# Tuning a minibinder against a Bacillales thioesterase

A loop tryptophan marks one side of this site on a YbgC/FadM family acyl-CoA thioesterase from Bacillales, alongside a β-strand and a helical patch. All structures here were computed, and every verdict on binding came from a predicted score for the interface rather than a measurement.

Target sequence: MESRDLGLPSRWFASTFRVRYQESDQMGVVYHANYLNWFESGRTEMFRQLGFTYRGLESKGILLPVTAADLQFKSPARYDDRIAIYARLTTFTALRVVYEYEVRLLSQEEDHGNESSSSTEEQESLPNPLHPSGKLLVNGSTSHVWLNKDWRPTRLDRALPELFQAITGVLRQEGSSV

Starting minibinder, 71 residues: NTSEFVKVMKLVSKRAGPPKYGAIGLTIRQKYDLKNNILYAERIVETKDSKETVRFAYDLDTKKLTLLSKN

The predicted pose of the binder on its target:
């Protein structure tokens, strides 16, 4: 049975970090290929927040390698920038998966180690992340196919039907949240 | 470790040069030929003035990267 509309695209899932020296060239500009590593971190964390892990898939004989990536560079990321990686799922079927990403520059709000606890930063409750926040630096996508251990395409709904139903169930609940 | 995609793209960058700093777009595609155990890679780099496509075959047995085309 083919997958049906699962309320995709999903909501955005965010991961934040600070750009490290080793991710940058001598001028402090992030190498283009490093964005692919950040995309991987974002989708891996998103999958974990949905209740699943790639390790769990692999232990059951299923792989989900990247087959394509597309990146659009608006502005460079630089050493010591505070950034957010936003990831969301746009396609999920028994045969393939597609993610979208945004890399955004966050404000340079810095916490010092001796900061007083009375300075509870106004945690402006960020609205539900219908839109990523921060200056857009890069956007992109990755496409993936389900493979078995022999690196042959496989249908997830046939190979691991209970896992397929668990994931699609979670996605339907995410899509119905208001 | 499902990072073979990134590994092959690093090899492509070594052979064809990294994407230019003026790049506004980067597209990467890979396709696995199971019969011959070859990973085909395509990299498209777009700048304001140009669009460069390079295509490679990476033999997973011999670890040899071969340029197929560049336009």
């Amino acid at each position: 049975m083919e997958s049906r509309d699962l309320g995709l695209p999903s909501r955005w899932f965010a991961s934040t970090f600070r750009v490290r020296y080793q991710e940058s060239d001598q001028m402090g500009v992030v190498y283009h290929a490093n964005y692919l590593n950040w995309f991987e971190s974002g989708r891996t964390e998103m999958f974990r927040q949905l209740g699943f892990t790639y390790r769990g898939l692999e232990s059951k004989g299923i792989l989900l390698p990247v087959t394509a990536a597309d990146l659009q560079f608006k502005s460079p990321a630089r050493y010591d920038d505070r950034i957010a990686i936003y990831a969301r799922l746009t396609t999920f079927t028994a045969l393939r998966v597609v993610y979208e990403y945004e890399v955004r520059l966050l404000s340079q709000e810095e916490d010092h180690g001796n900061e007083s606890s009375s300075s509870t930063e106004e945690q402006e409750s960020l609205p539900n992340p219908l839109h990523p926040s921060g200056k857009l630096l890069v956007n992109g996508s990755t496409s993936h196919v389900w493979l078995n251990k022999d690196w042959r395409p496989t249908r997830l709904d046939r190979a691991l039907p209970e896992l397929f139903q668990a994931i699609t169930g979670v996605l339907r609940q995410e899509g119905s949240s208001v | 470790n499902t990072s073979e995609f990134v590994k092959v793209m690093k090899l492509v960058s070594k052979r064809a040069g990294p994407p230019k700093y003026g790049a506004i777009g980067l597209t990467i595609r890979q396709k696995y030929d199971l019969k011959n155990n070859i990973l085909y890679a395509e990299r498209i780099v777009e700048t304001k003035d140009s669009k460069e496509t390079v295509r490679f075959a990476y033999d997973l047995d011999t670890k040899k990267l071969t340029l197929l085309s560049k336009n």

Initially, the binder's first strand paired with target residues T67 to F73, while its first helix lay against target L36. Each step mutated the parent, meaning the best design so far.

## 1. F5Y

Binder F5, in the first helix, rested against target L36, V66, A68 and A69. Tyrosine was predicted to be neutral and was not kept. Its ring met target P65 and W151 instead, and binder V6 left L36, so one set of packing contacts probably replaced another of similar value.

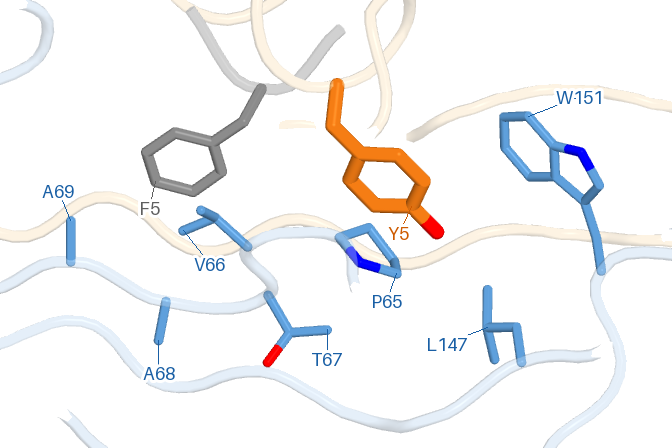
F5Y, with the old side chain in gray, the new one in orange, and target residues including P65, V66 and W151 in blue. These views use one predicted model apiece and draw its polar contacts as dashes; some don't hold up in repeat predictions, and the text doesn't count them.

## 2. V6L

The next helix residue, binder V6, touched target L36. With leucine, predicted binding was essentially unchanged, and the parent stayed. The longer side chain still met L36 and apparently found nothing more to bury.

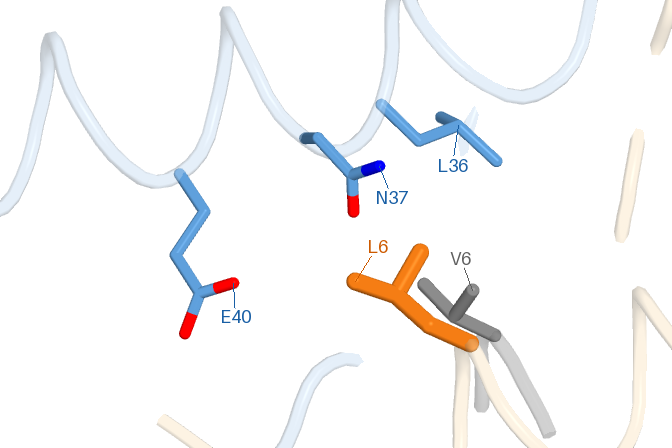
V6L beside target L36, N37 and E40.

## 3. I28W

In the binder strand, I28 shared a backbone hydrogen bond with target A69. Tryptophan performed about equally in silico and was set aside. The bond persisted, plausibly because main-chain pairing here depended little on the side chain.

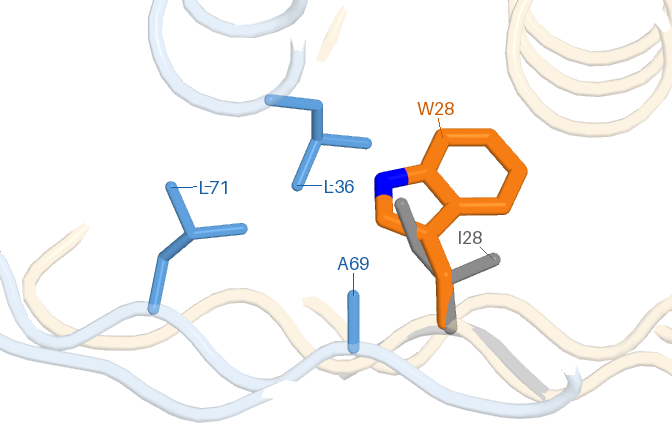
I28W with target L36, A69 and L71.

## 4. T2H

Binder T2, early in the helix, only grazed target E40. Histidine left predicted affinity about level, so threonine remained. H2 lay against target L36 and E40 and hydrogen-bonded to N37, R43 and the L36 backbone. Desolvating these polar groups, and losing binder V6's contact with L36, may have cancelled the gain.

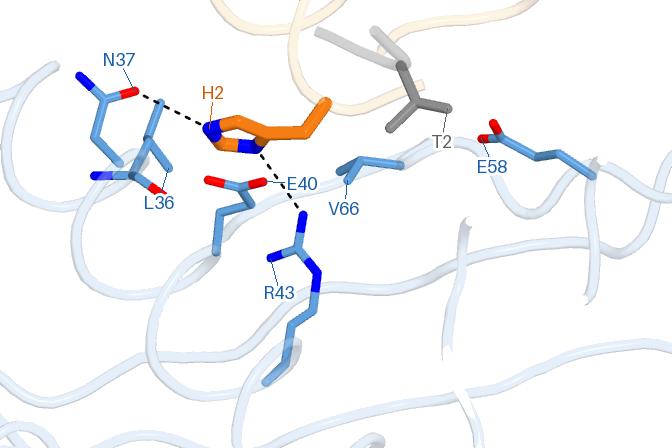
T2H among target L36, N37, E40 and R43.

## 5. G25W

Binder strand residue G25 made only glancing contact with target L71, Q72 and F73. The tryptophan variant was inferior by the score and was dropped. Although it leaned on Q72, the rigid, bulky ring may have fitted awkwardly beside the paired strands.

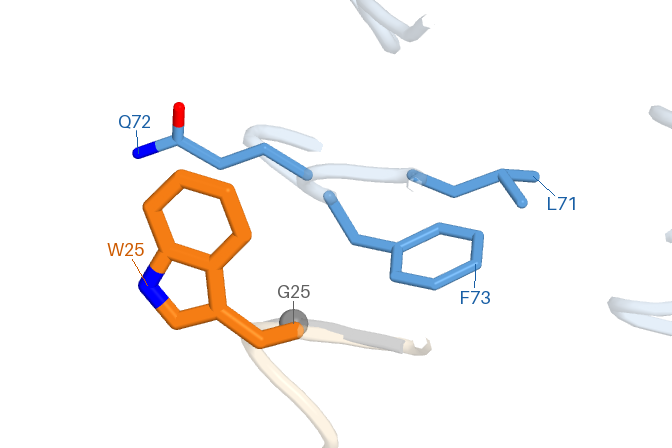
G25W opposite target L71, Q72 and F73.

## 6. S13E

S13, farther along the binder helix, had no lasting contact with the target. Glutamate greatly improved predicted binding, and this design became the parent. E13 hydrogen-bonded to target Y31 and H32 and rested against Y31, suggesting that its carboxylate reached donors too distant for serine. Elsewhere, binder M9 met target H32 and binder T2 bonded to target E40, while binder Y32 eased off target W151.

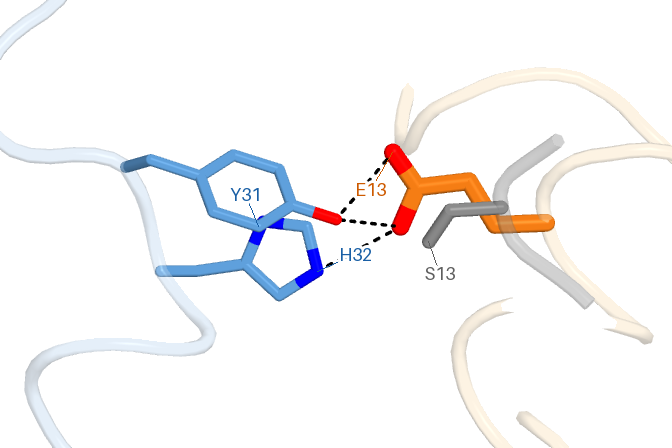
S13E with target Y31 and H32.

## 7. G25Q

Binder G25, which had skimmed target L71 to F73, was next changed to glutamine. The mutation was predicted to be neutral and was not adopted. Like tryptophan, glutamine lay against target Q72, but its slimmer, flexible chain was perhaps easier to accommodate. The two were, however, tested on different parents.

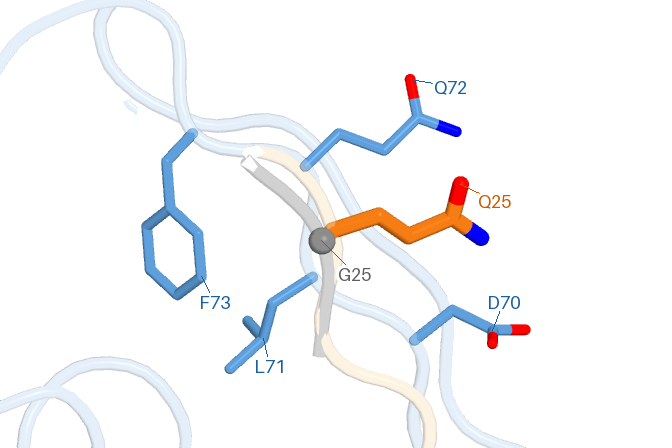
G25Q alongside target D70 to F73.

## 8. F5L

In the parent, binder F5 covered target L36 and V66 to A69. Predicted affinity was much lower with leucine, and F5 was retained. L5 merely brushed L36 and V66, and binder M9 lost target H32, A33 and L36. A broad aromatic ring seemed necessary to seat the helix, consistent with the earlier tolerance of tyrosine.

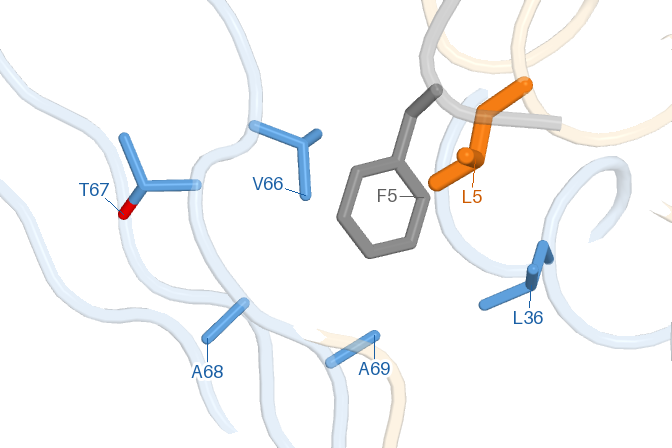
F5L with target L36 and V66 to A69.

## 9. Y32A

Binder Y32, in the strand, had only faint contact with target W151. Alanine underperformed badly in silico and was discarded. It made no stable contact, and although binder L34 reached W151, helix residues F5 and V6 lost target L36, and M9 lost target H32. The tyrosine may therefore have braced the binder's own fold.

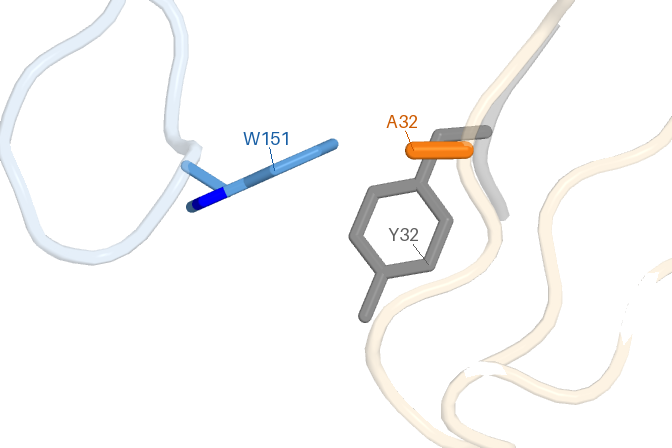
Y32A near target W151.

## 10. F5D

Aspartate replaced the binder F5 ring that lay across target L36 and V66 to A69. This was predicted to be strongly deleterious, leaving the parent in place. The binder shifted, with D5 touching target P65 and hydrogen-bonding to the V66 backbone, and binder N1 reaching target R43, T44 and Y54. A small, charged group was probably a poor substitute on this largely nonpolar patch.

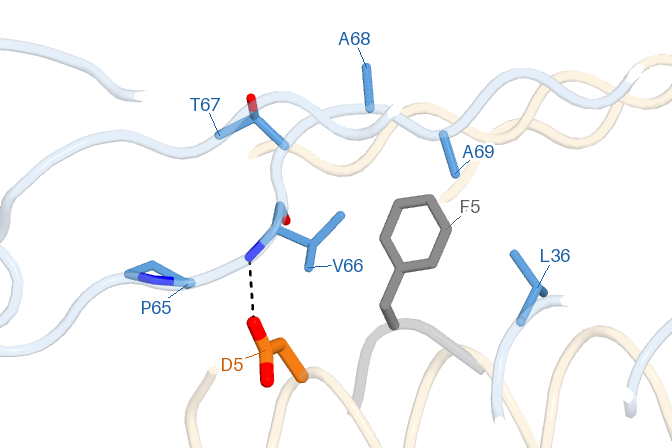
F5D with target L36 and P65 to A69.

## 11. E13H

Binder E13 hydrogen-bonded to target Y31 and H32. Changing it to histidine sharply reduced predicted binding, so glutamate stayed. H13 found no consistent partner, and binder M9 and L26 both came away from target H32. Like serine, histidine presumably lacked the reach or negative charge suited to this spot.

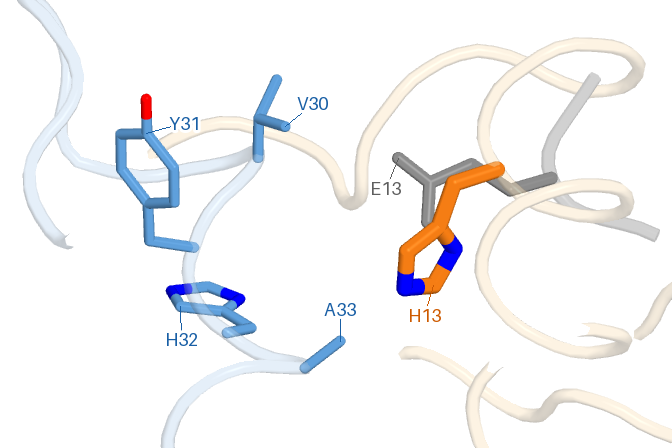
E13H beside target V30, Y31, H32 and A33.

## 12. Q30T

Binder strand residue Q30 paired through its backbone with target T67. Threonine proved far inferior by the score and was rejected. It kept the pairing and added a hydrogen bond to the T67 backbone, but binder E13 lost its bond to target Y31, and binder V6 and M9 lost packing. The β-branched residue may have adjusted the strand at the helix's expense.

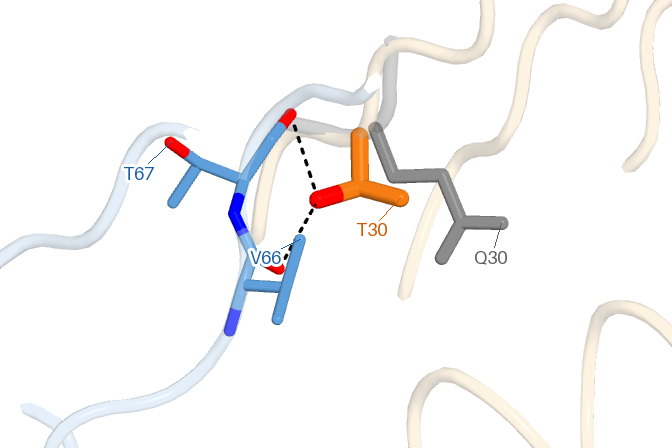
Q30T with target V66 and T67.

## 13. Q30Y

The same binder Q30, paired with target T67, was then mutated to tyrosine. Predicted affinity hardly moved, and the parent was kept. The binder slid so that Y30 paired with target A69. Fresh contacts, including binder M9 with target F73 and binder K10 with target A33, apparently offset those lost with target Y31, L36 and E40.

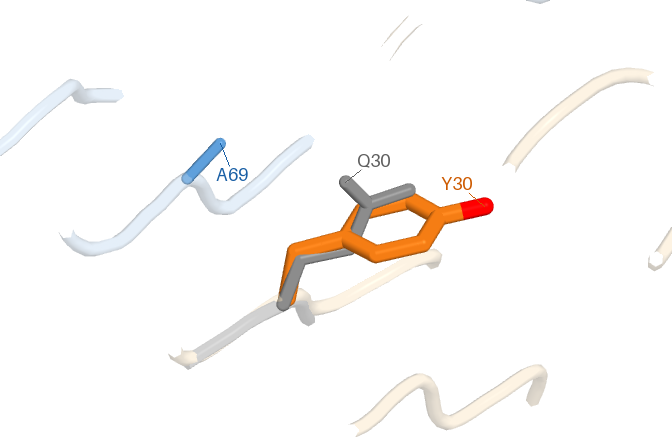
Q30Y at target A69, with the old binder overlaid on the new pose.

## 14. R29V

R29, in the binder strand, lightly touched target T67 and A68. With valine, predicted binding was greatly reduced, and arginine remained. V29 touched the same residues just as lightly, so its own contacts did not explain the drop. The effect may have been indirect, since binder F5 lost T67 and A68, and binder M9 lost target H32.

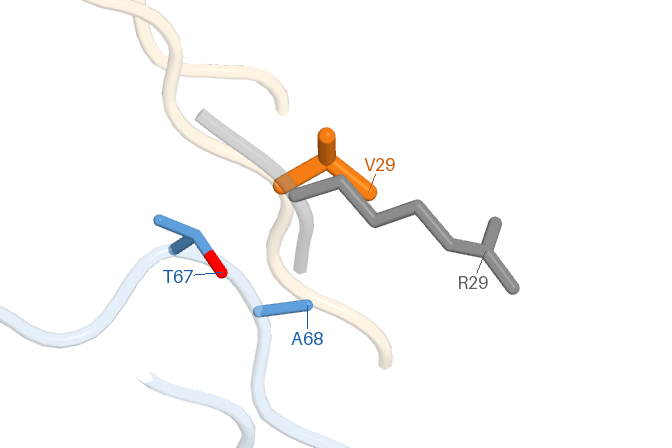
R29V opposite target T67 and A68.

## 15. L26F

Binder strand residue L26 nestled against target H32, L71 and F73 and paired with the L71 backbone. The phenylalanine variant outperformed the parent in silico and replaced it. F26 still contacted H32 and F73 but now paired with F73, as the strand register moved by two residues. Binder I28 paired with target L71, binder M9 also reached L71, and binder K10 met target A33. Aromatic packing may have favored this arrangement, despite the loss of binder E13's bond to target Y31.

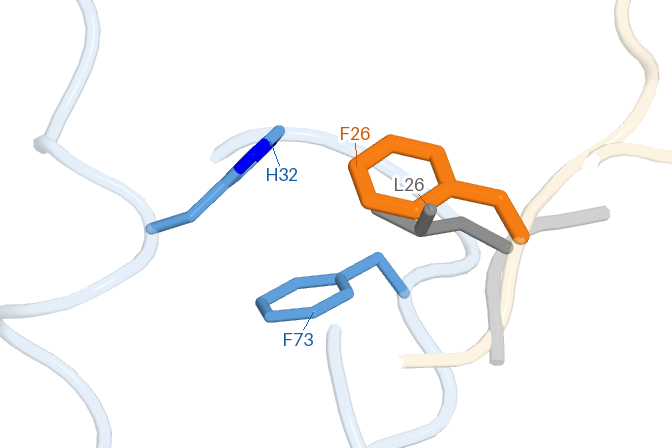
L26F with target H32 and F73, the old binder superimposed on the new pose.

## The final design and what the target favors

The best design, S13E+L26F, was far superior to the start by the score, and its interface was predicted with confidence.

Final sequence: NTSEFVKVMKLVEKRAGPPKYGAIGFTIRQKYDLKNNILYAERIVETKDSKETVRFAYDLDTKKLTLLSKN

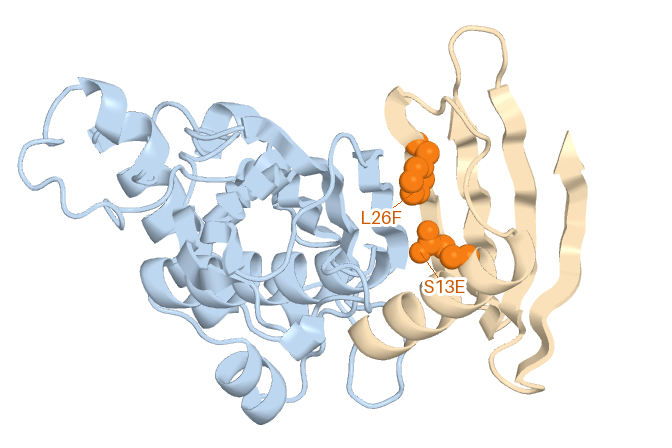
The final complex, with the target in pale blue, the binder in pale orange, and the S13E+L26F side chains as orange spheres.

The predictions favored a binder that paired a strand with target T67 to F73 and held a helix against target H32, A33 and L36. On the helix, they favored an aromatic ring at position 5 over target V66 to A69, nonpolar side chains at 6 and 9, and glutamate at 13 to bond with target H32.

On the strand, phenylalanine at 26 suited target H32 and F73, while the backbones of binder 26, 28, 30 and 32 carried the pairing. Binder R29 and Y32 were worth preserving despite their faint earlier contacts: in the final model, R29 formed a salt bridge with target D70, and Y32 rested on target T67. Beyond them, binder L34 lay against target L147, W151 and P153.

The predictions argued against leucine or aspartate at binder position 5, histidine at 13, tryptophan at 25, valine at 29, threonine at 30 and alanine at 32. Extra hydrogen bonds, as at positions 2 and 30, did not by themselves raise predicted affinity.